# Mutating a minibinder against a DUF861 protein

The target was a DUF861 domain-containing protein from Actinomycetes.

Target sequence: MPSVKPASADVKFTPCAYVTAETLIEGDPQEREHTYFARDGFVIGAWEAQPYTEHIDAYPSDEFCTVLRGSVTLTADEGESHTFKAGESFTIEAGWAGTWRVHEPFLKLFAAASPN

Starting binder: RAMTPAEVRRTAELAFEEALEKVEGRDPEAEAEVRRQREAFKELSPAEQAERYPEMQQLLIDIMDAQQ

Structure prediction before any mutation:
Amino acid sequence: MPSVKPASADVKFTPCAYVTAETLIEGDPQEREHTYFARDGFVIGAWEAQPYTEHIDAYPSDEFCTVLRGSVTLTADEGESHTFKAGESFTIEAGWAGTWRVHEPFLKLFAAASPN
Amino acid sequence: RAMTPAEVRRTAELAFEEALEKVEGRDPEAEAEVRRQREAFKELSPAEQAERYPEMQQLLIDIMDAQQ
């Protein structure tokens, strides 16, 4: 049955590990997530982490994010840099390459679609 | 972000391990259920794993929340 559900971050999270030893630059992300919806490469969820920095070779999905807590700085390999904090939203396109730096305990909501 | 098939399997394993840590040696029925769900999840195709991950995650959360 199709449904309508809250996408509130006031839910329990479980561990995840998008960050690997090969991509990690500094810190310990201690990532956790909650997935509200997943179908046909379209995912809606929440993700949280502790301060850390990683390099992303190619972001795997087109994604919309809303920051609920903390802040993150995305610095493209070509040098352009953007910082987003609680209350702000941003997009990342599949293939984006650069540095992802979490400054303080961080929480975002996201909707992501894998390209075909 | 959307998870690759390998990331789905790894992330599910982390969720199972957390649930087992909460129930193992404490609640034999819950432990058996978590282990059963883990084996069933492993038998799914990658596409089925990705699609069913949210319901499996919620099941594990419910099991862990029921611990006294």

Nothing was measured in a lab: every structure and every outcome here was a computational prediction.

## Helices 1 and 3 against target K12 to C16

The first candidate carried I61->Q in binder helix 3, where the isoleucine had rested against target K12 and T14. The model's output was greatly impaired binding, so the starting design remained the incumbent. No reliable pose emerged, leaving no new contacts to inspect. Plausibly, a polar amide was a poor substitute for a hydrocarbon beside the lysine's stem and the threonine's methyl group.

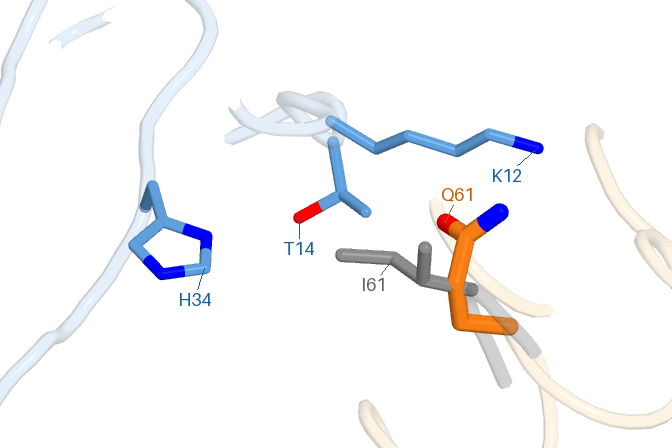
I61->Q near target K12, T14 and H34, with the old side chain gray, the new one orange and target residues blue. In every panel, a dashed line is a polar contact in that particular model; some don't hold up in repeat predictions, and the text doesn't count them.

Next came Q57->L with Q58->H, also in helix 3. Q57 had hydrogen-bonded to target T14, E33 and the backbone of E33 and T35, while Q58 only grazed target H34. Here's what the pair did: it sharply lowered predicted affinity. L57 merely leaned on target T14, and H58 found no lasting partner. Leucine's side chain cannot hydrogen-bond, which probably mattered, though neither mutation was tested alone.

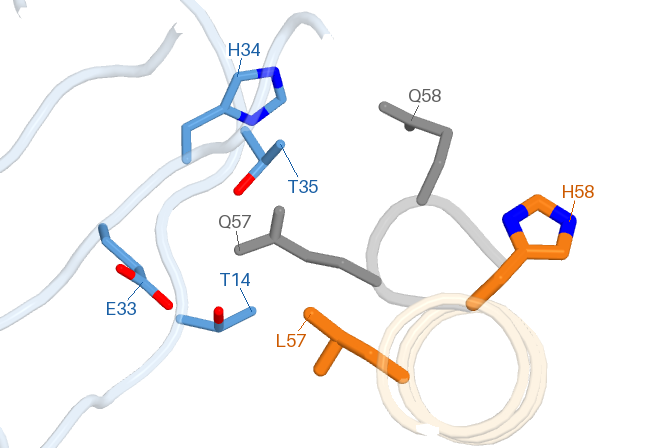
Q57->L and Q58->H beside target T14, E33, H34 and T35.

T11->I in helix 1 was paired with Y53->K in helix 3. T11 had touched target C16, and Y53 had lain against target E33 and T35, hydrogen-bonding to E33. With both introduced, binding was expected to weaken greatly. The binder could not be placed with confidence, so the contacts offered no explanation, and either mutation could have been responsible.

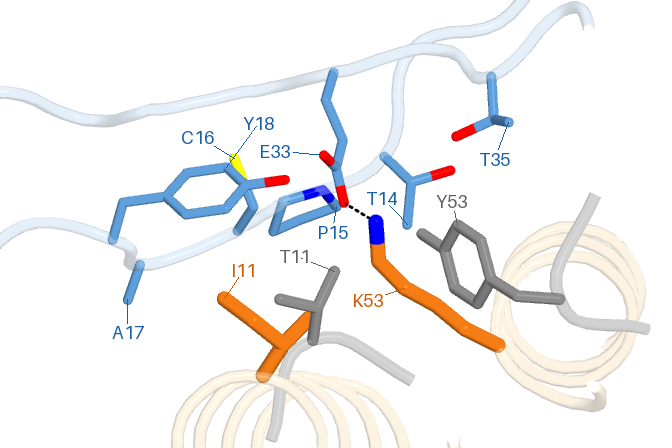
T11->I and Y53->K with target T14 to Y18, E33 and T35.

## The N-terminal loop and helix 2

A2->L in the binder's N-terminal loop came with E7->G in helix 1. A2 had only skimmed a patch including target G41, V43, S61 and S114, and E7 had brushed target Y18. As for this pair, predicted binding improved, and the candidate became the incumbent.

L2 settled against target G41, V43, S61, A113 and S114, with a backbone hydrogen bond to S61, while G7 made no stable contact. Binder R1 gained a salt bridge to target E54 and a backbone hydrogen bond to target E63, and binder T11 bonded to the backbone of target A17. Leucine may have filled space that alanine left empty, but removing the glutamate could also have helped.

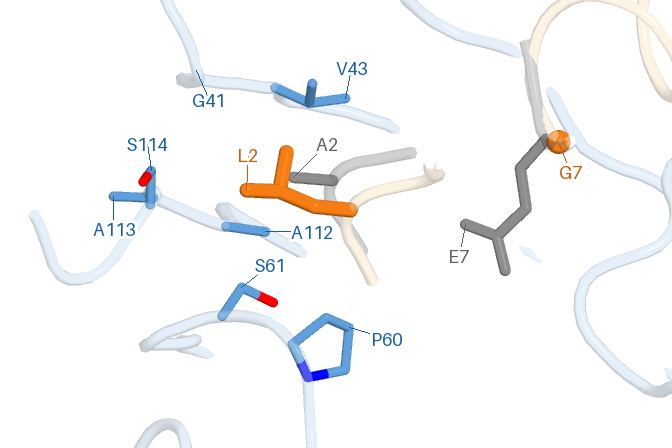
A2->L and E7->G, with target G41, V43, P60, S61 and A112 to S114.

K42->E reversed a charge in helix 2, at a residue with no persistent target contact. Calculations indicated that it disfavored complex formation, and it was dropped. E42 also stayed clear of the target, and the small contact changes elsewhere did not explain the result.

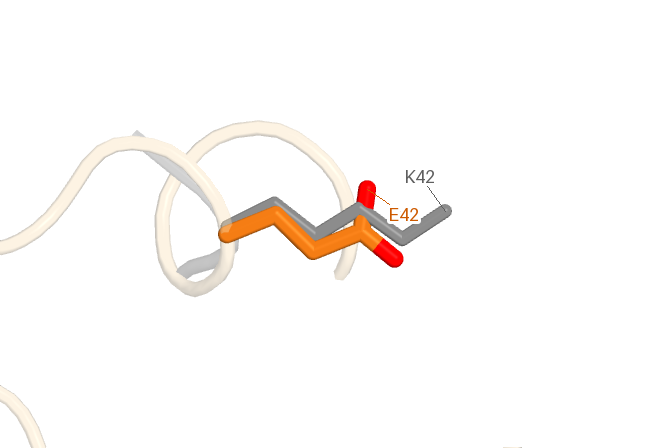
K42->E, with no target residue near enough to draw.

## The helices along target P15 to A17 and E33 to G41

The next candidate combined P54->F and I61->Q in helix 3. P54 had nestled against target T35, F37 and A38, and I61 against target K12 and T14. The model reported severely impaired binding relative to the incumbent. F54 lost target F37 despite its larger size, and Q61 lost target T14. Since I61->Q had been damaging alone, it may have accounted for much of this, leaving the phenylalanine's effect uncertain.

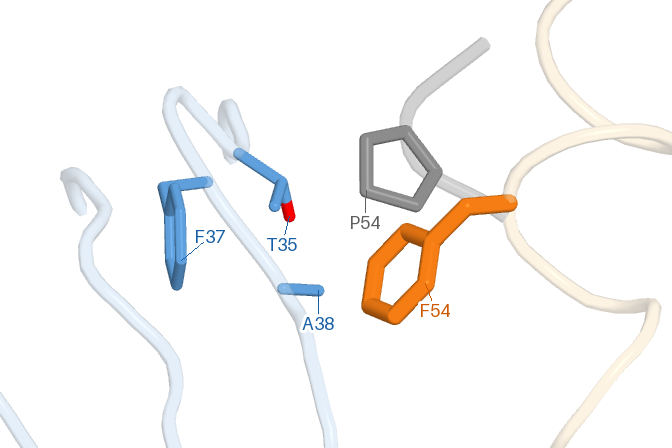
P54->F against target T35, F37 and A38.

L14->I changed a helix 1 residue that had sat on target P15 and C16. What this did was lower predicted affinity by a wide margin. I14 touched target P15 and A17 instead, and binder A15 lost target T14. The two side chains are isomers, so shape was the likely issue: isoleucine branches closer to the backbone and sits less comfortably in a helix.

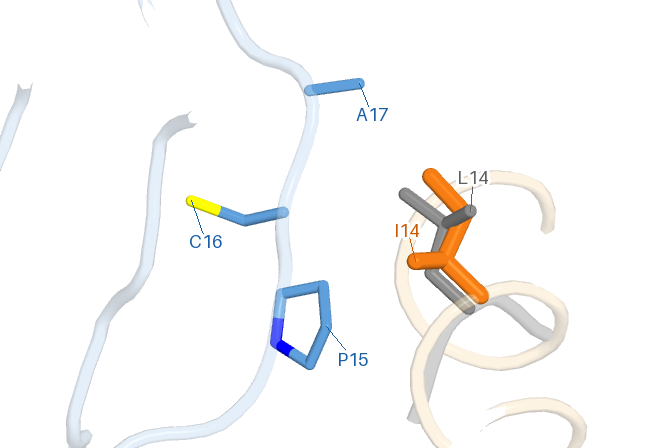
L14->I beside target P15, C16 and A17.

R10->D in helix 1 and E51->K in helix 3 reversed two charges. R10 had just reached target A17, and E51 had grazed target A38 and R39. Once both were introduced, binding was predicted to weaken drastically. D10 still barely met target A17, K51 lay against target G41, and the binder shifted, with R1 trading its salt bridge to target E54 for one to E33. Charges at the margins may therefore have helped set the overall orientation.

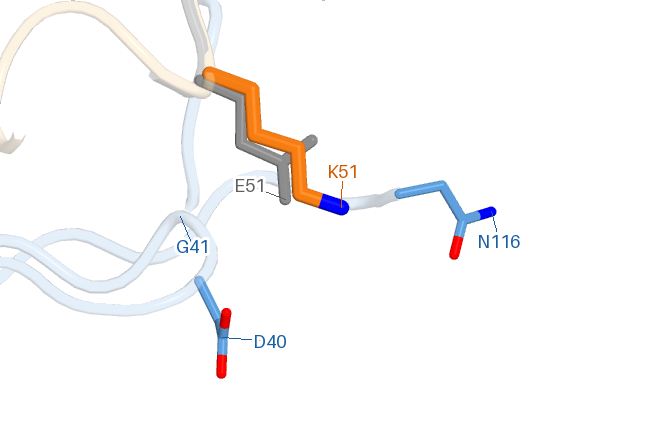
E51->K near target D40, G41 and N116, with the old binder overlaid on the new pose.

L14->F put an aromatic ring where leucine had contacted target P15 and C16. On this mutation, modelled binding suffered. F14 kept both partners and added target A17, but binder T11 lost its contact with target C16 and its hydrogen bond to the A17 backbone. The ring may have been too bulky to share this stretch with its helical neighbor.

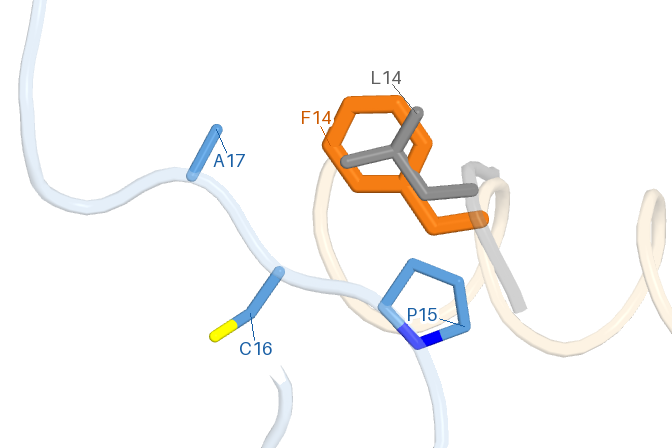
L14->F against target P15, C16 and A17.

E51->I and Q57->E both fell in helix 3. E51 had lightly touched target A38 and R39, while Q57 had hydrogen-bonded around target T14, E33 and T35. Calculations indicated that the pair strongly disfavored complex formation. I51 met target D40 and G41, and E57 kept a bond to target T14 but brought its negative charge close to target E33. Repulsion was a plausible cause. However, the pose shifted and R1 changed partners just as in the E51->K candidate, so losing E51 may also have mattered.

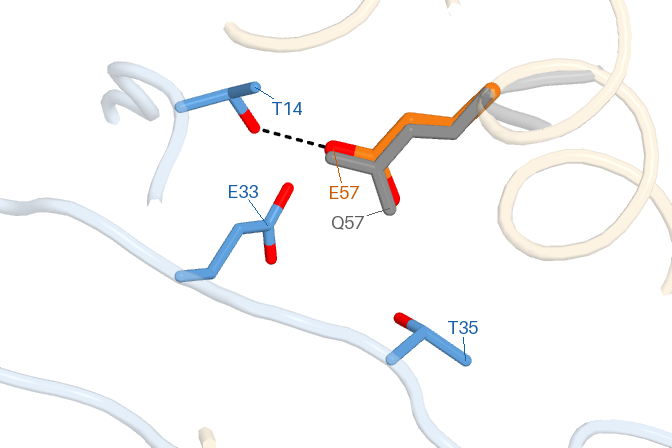
Q57->E near target T14, E33 and T35, with the old binder overlaid on the new pose.

P54->A was then combined with Q57->I. The proline had contacted target T35, F37 and A38, and the glutamine had bonded to target T14, E33 and T35. The model returned heavily impaired binding. A54 retained only target T35, and I57 only rested on target T14. Thinner packing and lost hydrogen bonds could both have contributed.

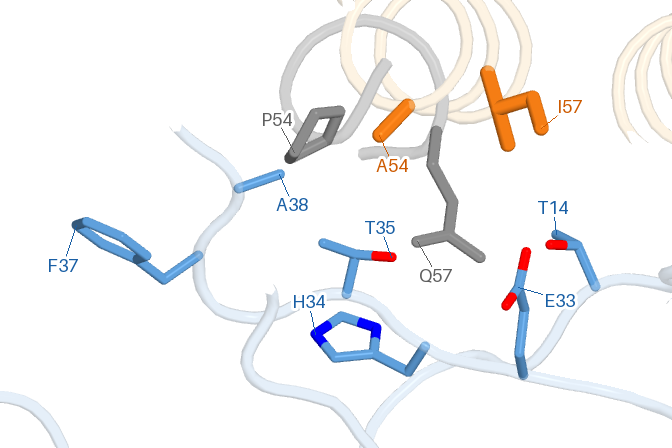
Q57->I and P54->A with target T14, E33 to T35, F37 and A38.

V8->K and T11->S both lay in helix 1. V8 had no regular partner, while T11 had touched target C16 and hydrogen-bonded to the backbone of target A17. Here's what these mutations did: they raised predicted affinity, and both passed into the new incumbent.

S11 preserved both of threonine's interactions, suggesting that the hydroxyl was sufficient there. K8 only brushed target E33, though it may have added some charge attraction. Elsewhere, binder L2 gained target A112, while Y53 lost target T35 and Q57 lost a hydrogen bond to target E33, so the contacts gave no clear account of the gain.

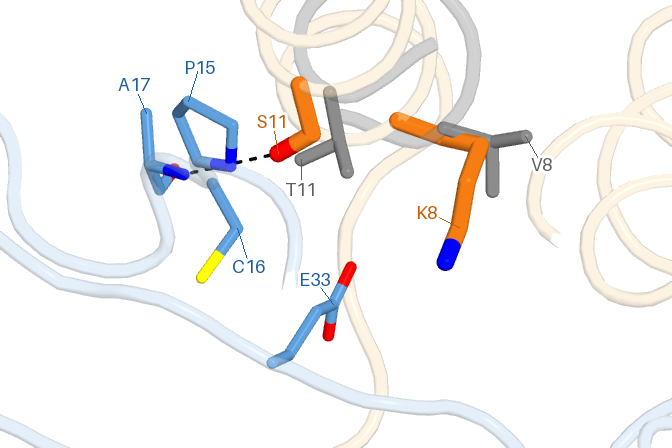
T11->S and V8->K near target P15, C16, A17 and E33.

M56->A shortened a helix 3 residue that had no sustained contact with the target. With it introduced, binding was expected to improve, and this candidate took over as incumbent. A56 did not engage the target either. However, binder Q57 and L60 now pressed on target T14, and Q57 recovered its hydrogen bond to target E33, while binder L2 gave up some contacts. The effect was presumably indirect, with the smaller, helix-friendly alanine letting helix 3 seat differently.

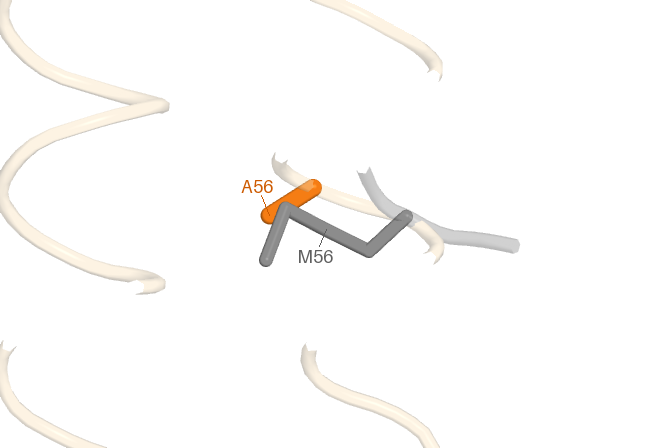
M56->A, with the old binder overlaid on the new pose and no target residue near enough to draw.

## The N-terminal loop and the helical face together

L2->Q in the loop came with L60->F in helix 3. L2 had lain against target V43, P60, S61 and S114, and L60 against target T14 and P15. For this pair, predicted binding suffered badly. Q2 hydrogen-bonded to the backbone of target G41 but kept only P60 of its packing partners. F60 retained both of its own, while binder L14 lost target P15 and binder M64 lost target K12. Lost nonpolar packing at position 2 and crowding by the ring were both possible causes.

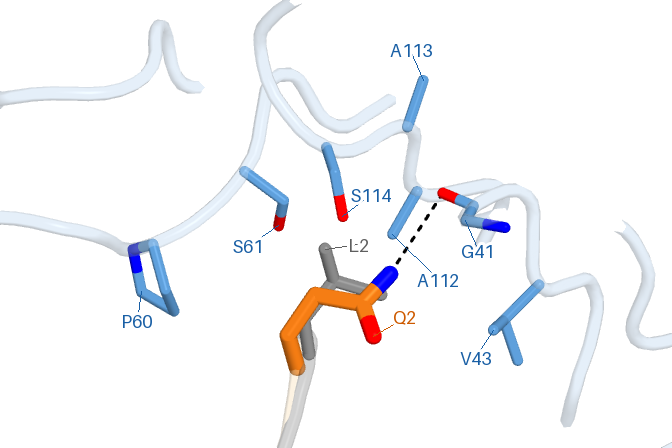
L2->Q among target G41, V43, P60, S61 and A112 to S114.

L14->F was tried on this incumbent too, where leucine had touched only target P15. The model's verdict was greatly impaired binding. F14 reached target P15 and A17, but the binder moved: L2 left target P60, S61 and S114, and binder M3 landed on target G41 and V43. Extra bulk again seemed to disturb other contacts, this time as far away as the loop.

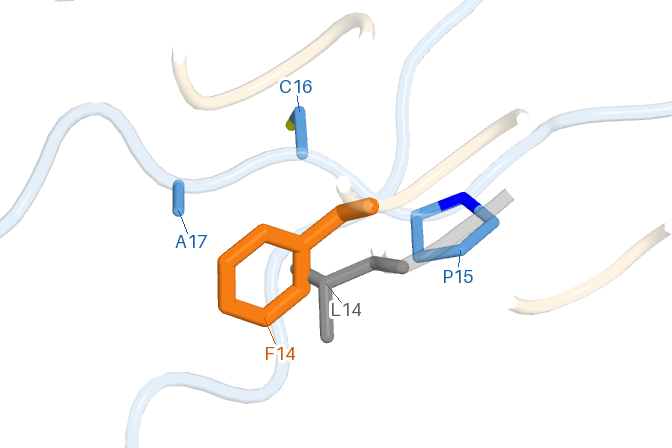
L14->F with target P15, C16 and A17.

T4->S in the loop accompanied Y53->L in helix 3. T4 had no consistent partner, and Y53 by now only skimmed target E33. Calculations indicated that the pair disfavored complex formation. Neither new residue held a contact, and binder L60 and M64 came away from target T14, P15 and K12. The tyrosine may have helped position helix 3, although its role was not isolated.

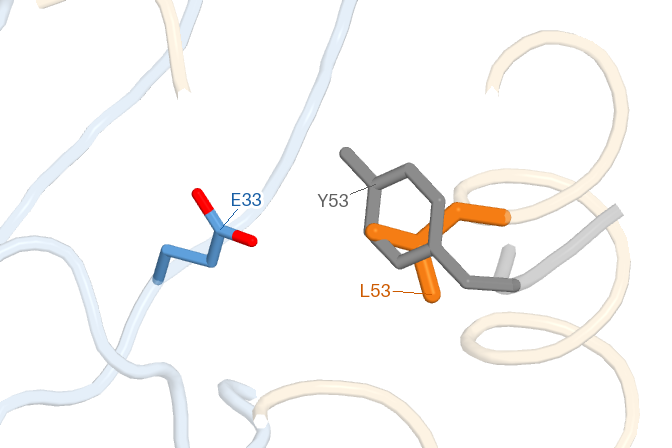
Y53->L near target E33.

R1->K in the loop was paired with G7->I in helix 1. R1 had lain against target Y18, Y59 and P60, with a salt bridge to target E54 and a backbone hydrogen bond to target E63. G7 had scarcely met target A17. With both introduced, binding was predicted to weaken. Yet K1 kept all those interactions, and I7 gained target Y18. Binder R10 stopped packing against target A17 and binder I61 lost target K12, but other contacts appeared, so the cause remained unclear.

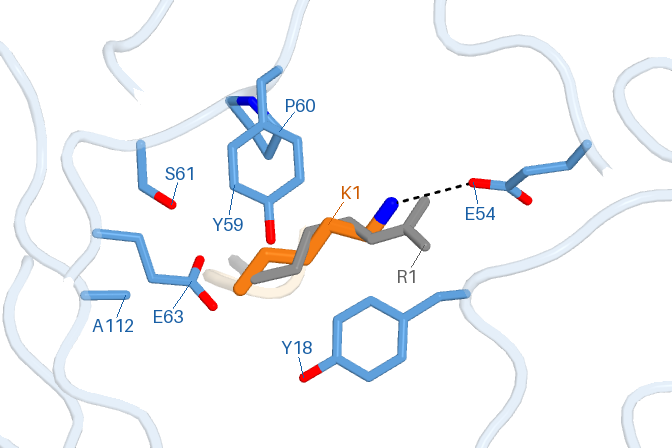
R1->K among target Y18, E54, Y59, P60 and E63.

## The whole interface

The best design was the incumbent carrying A2->L, E7->G, V8->K, T11->S and M56->A. It was predicted to bind far better than the start, with a confidently modelled interface.

Final binder: RLMTPAGKRRSAELAFEEALEKVEGRDPEAEAEVRRQREAFKELSPAEQAERYPEAQQLLIDIMDAQQ

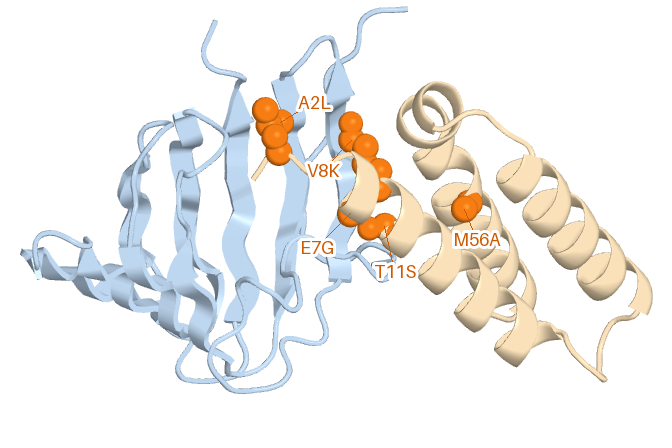
The final complex, with the target pale blue, the binder pale orange and side chains that differ from the start as orange spheres.

In the binder's N-terminal loop, the predictions favored a positive R1 reaching target E54, a nonpolar L2 against target V43 and P60, and M3 on target Y18. In helix 1, they favored a small hydroxyl at position 11 for the backbone of target A17, and leucine at position 14 over target P15. Binder R10 also rested on target A17, and binder E18, never mutated, paired with target R32.

In helix 3, the favored arrangement was a neutral hydrogen-bonding Q57 beside target E33, with nonpolar L60, I61 and M64 covering target K12, T14 and P15. Binder D65, also never mutated, formed a salt bridge with target K12. Away from the contact surface, alanine was preferred to methionine at position 56.

The clearest things to avoid, each tested alone, were glutamine at binder position 61, isoleucine or phenylalanine at 14, and glutamate at 42. Replacing binder E51, Y53, P54 or Q57 also accompanied weaker predicted binding every time, though always alongside another mutation.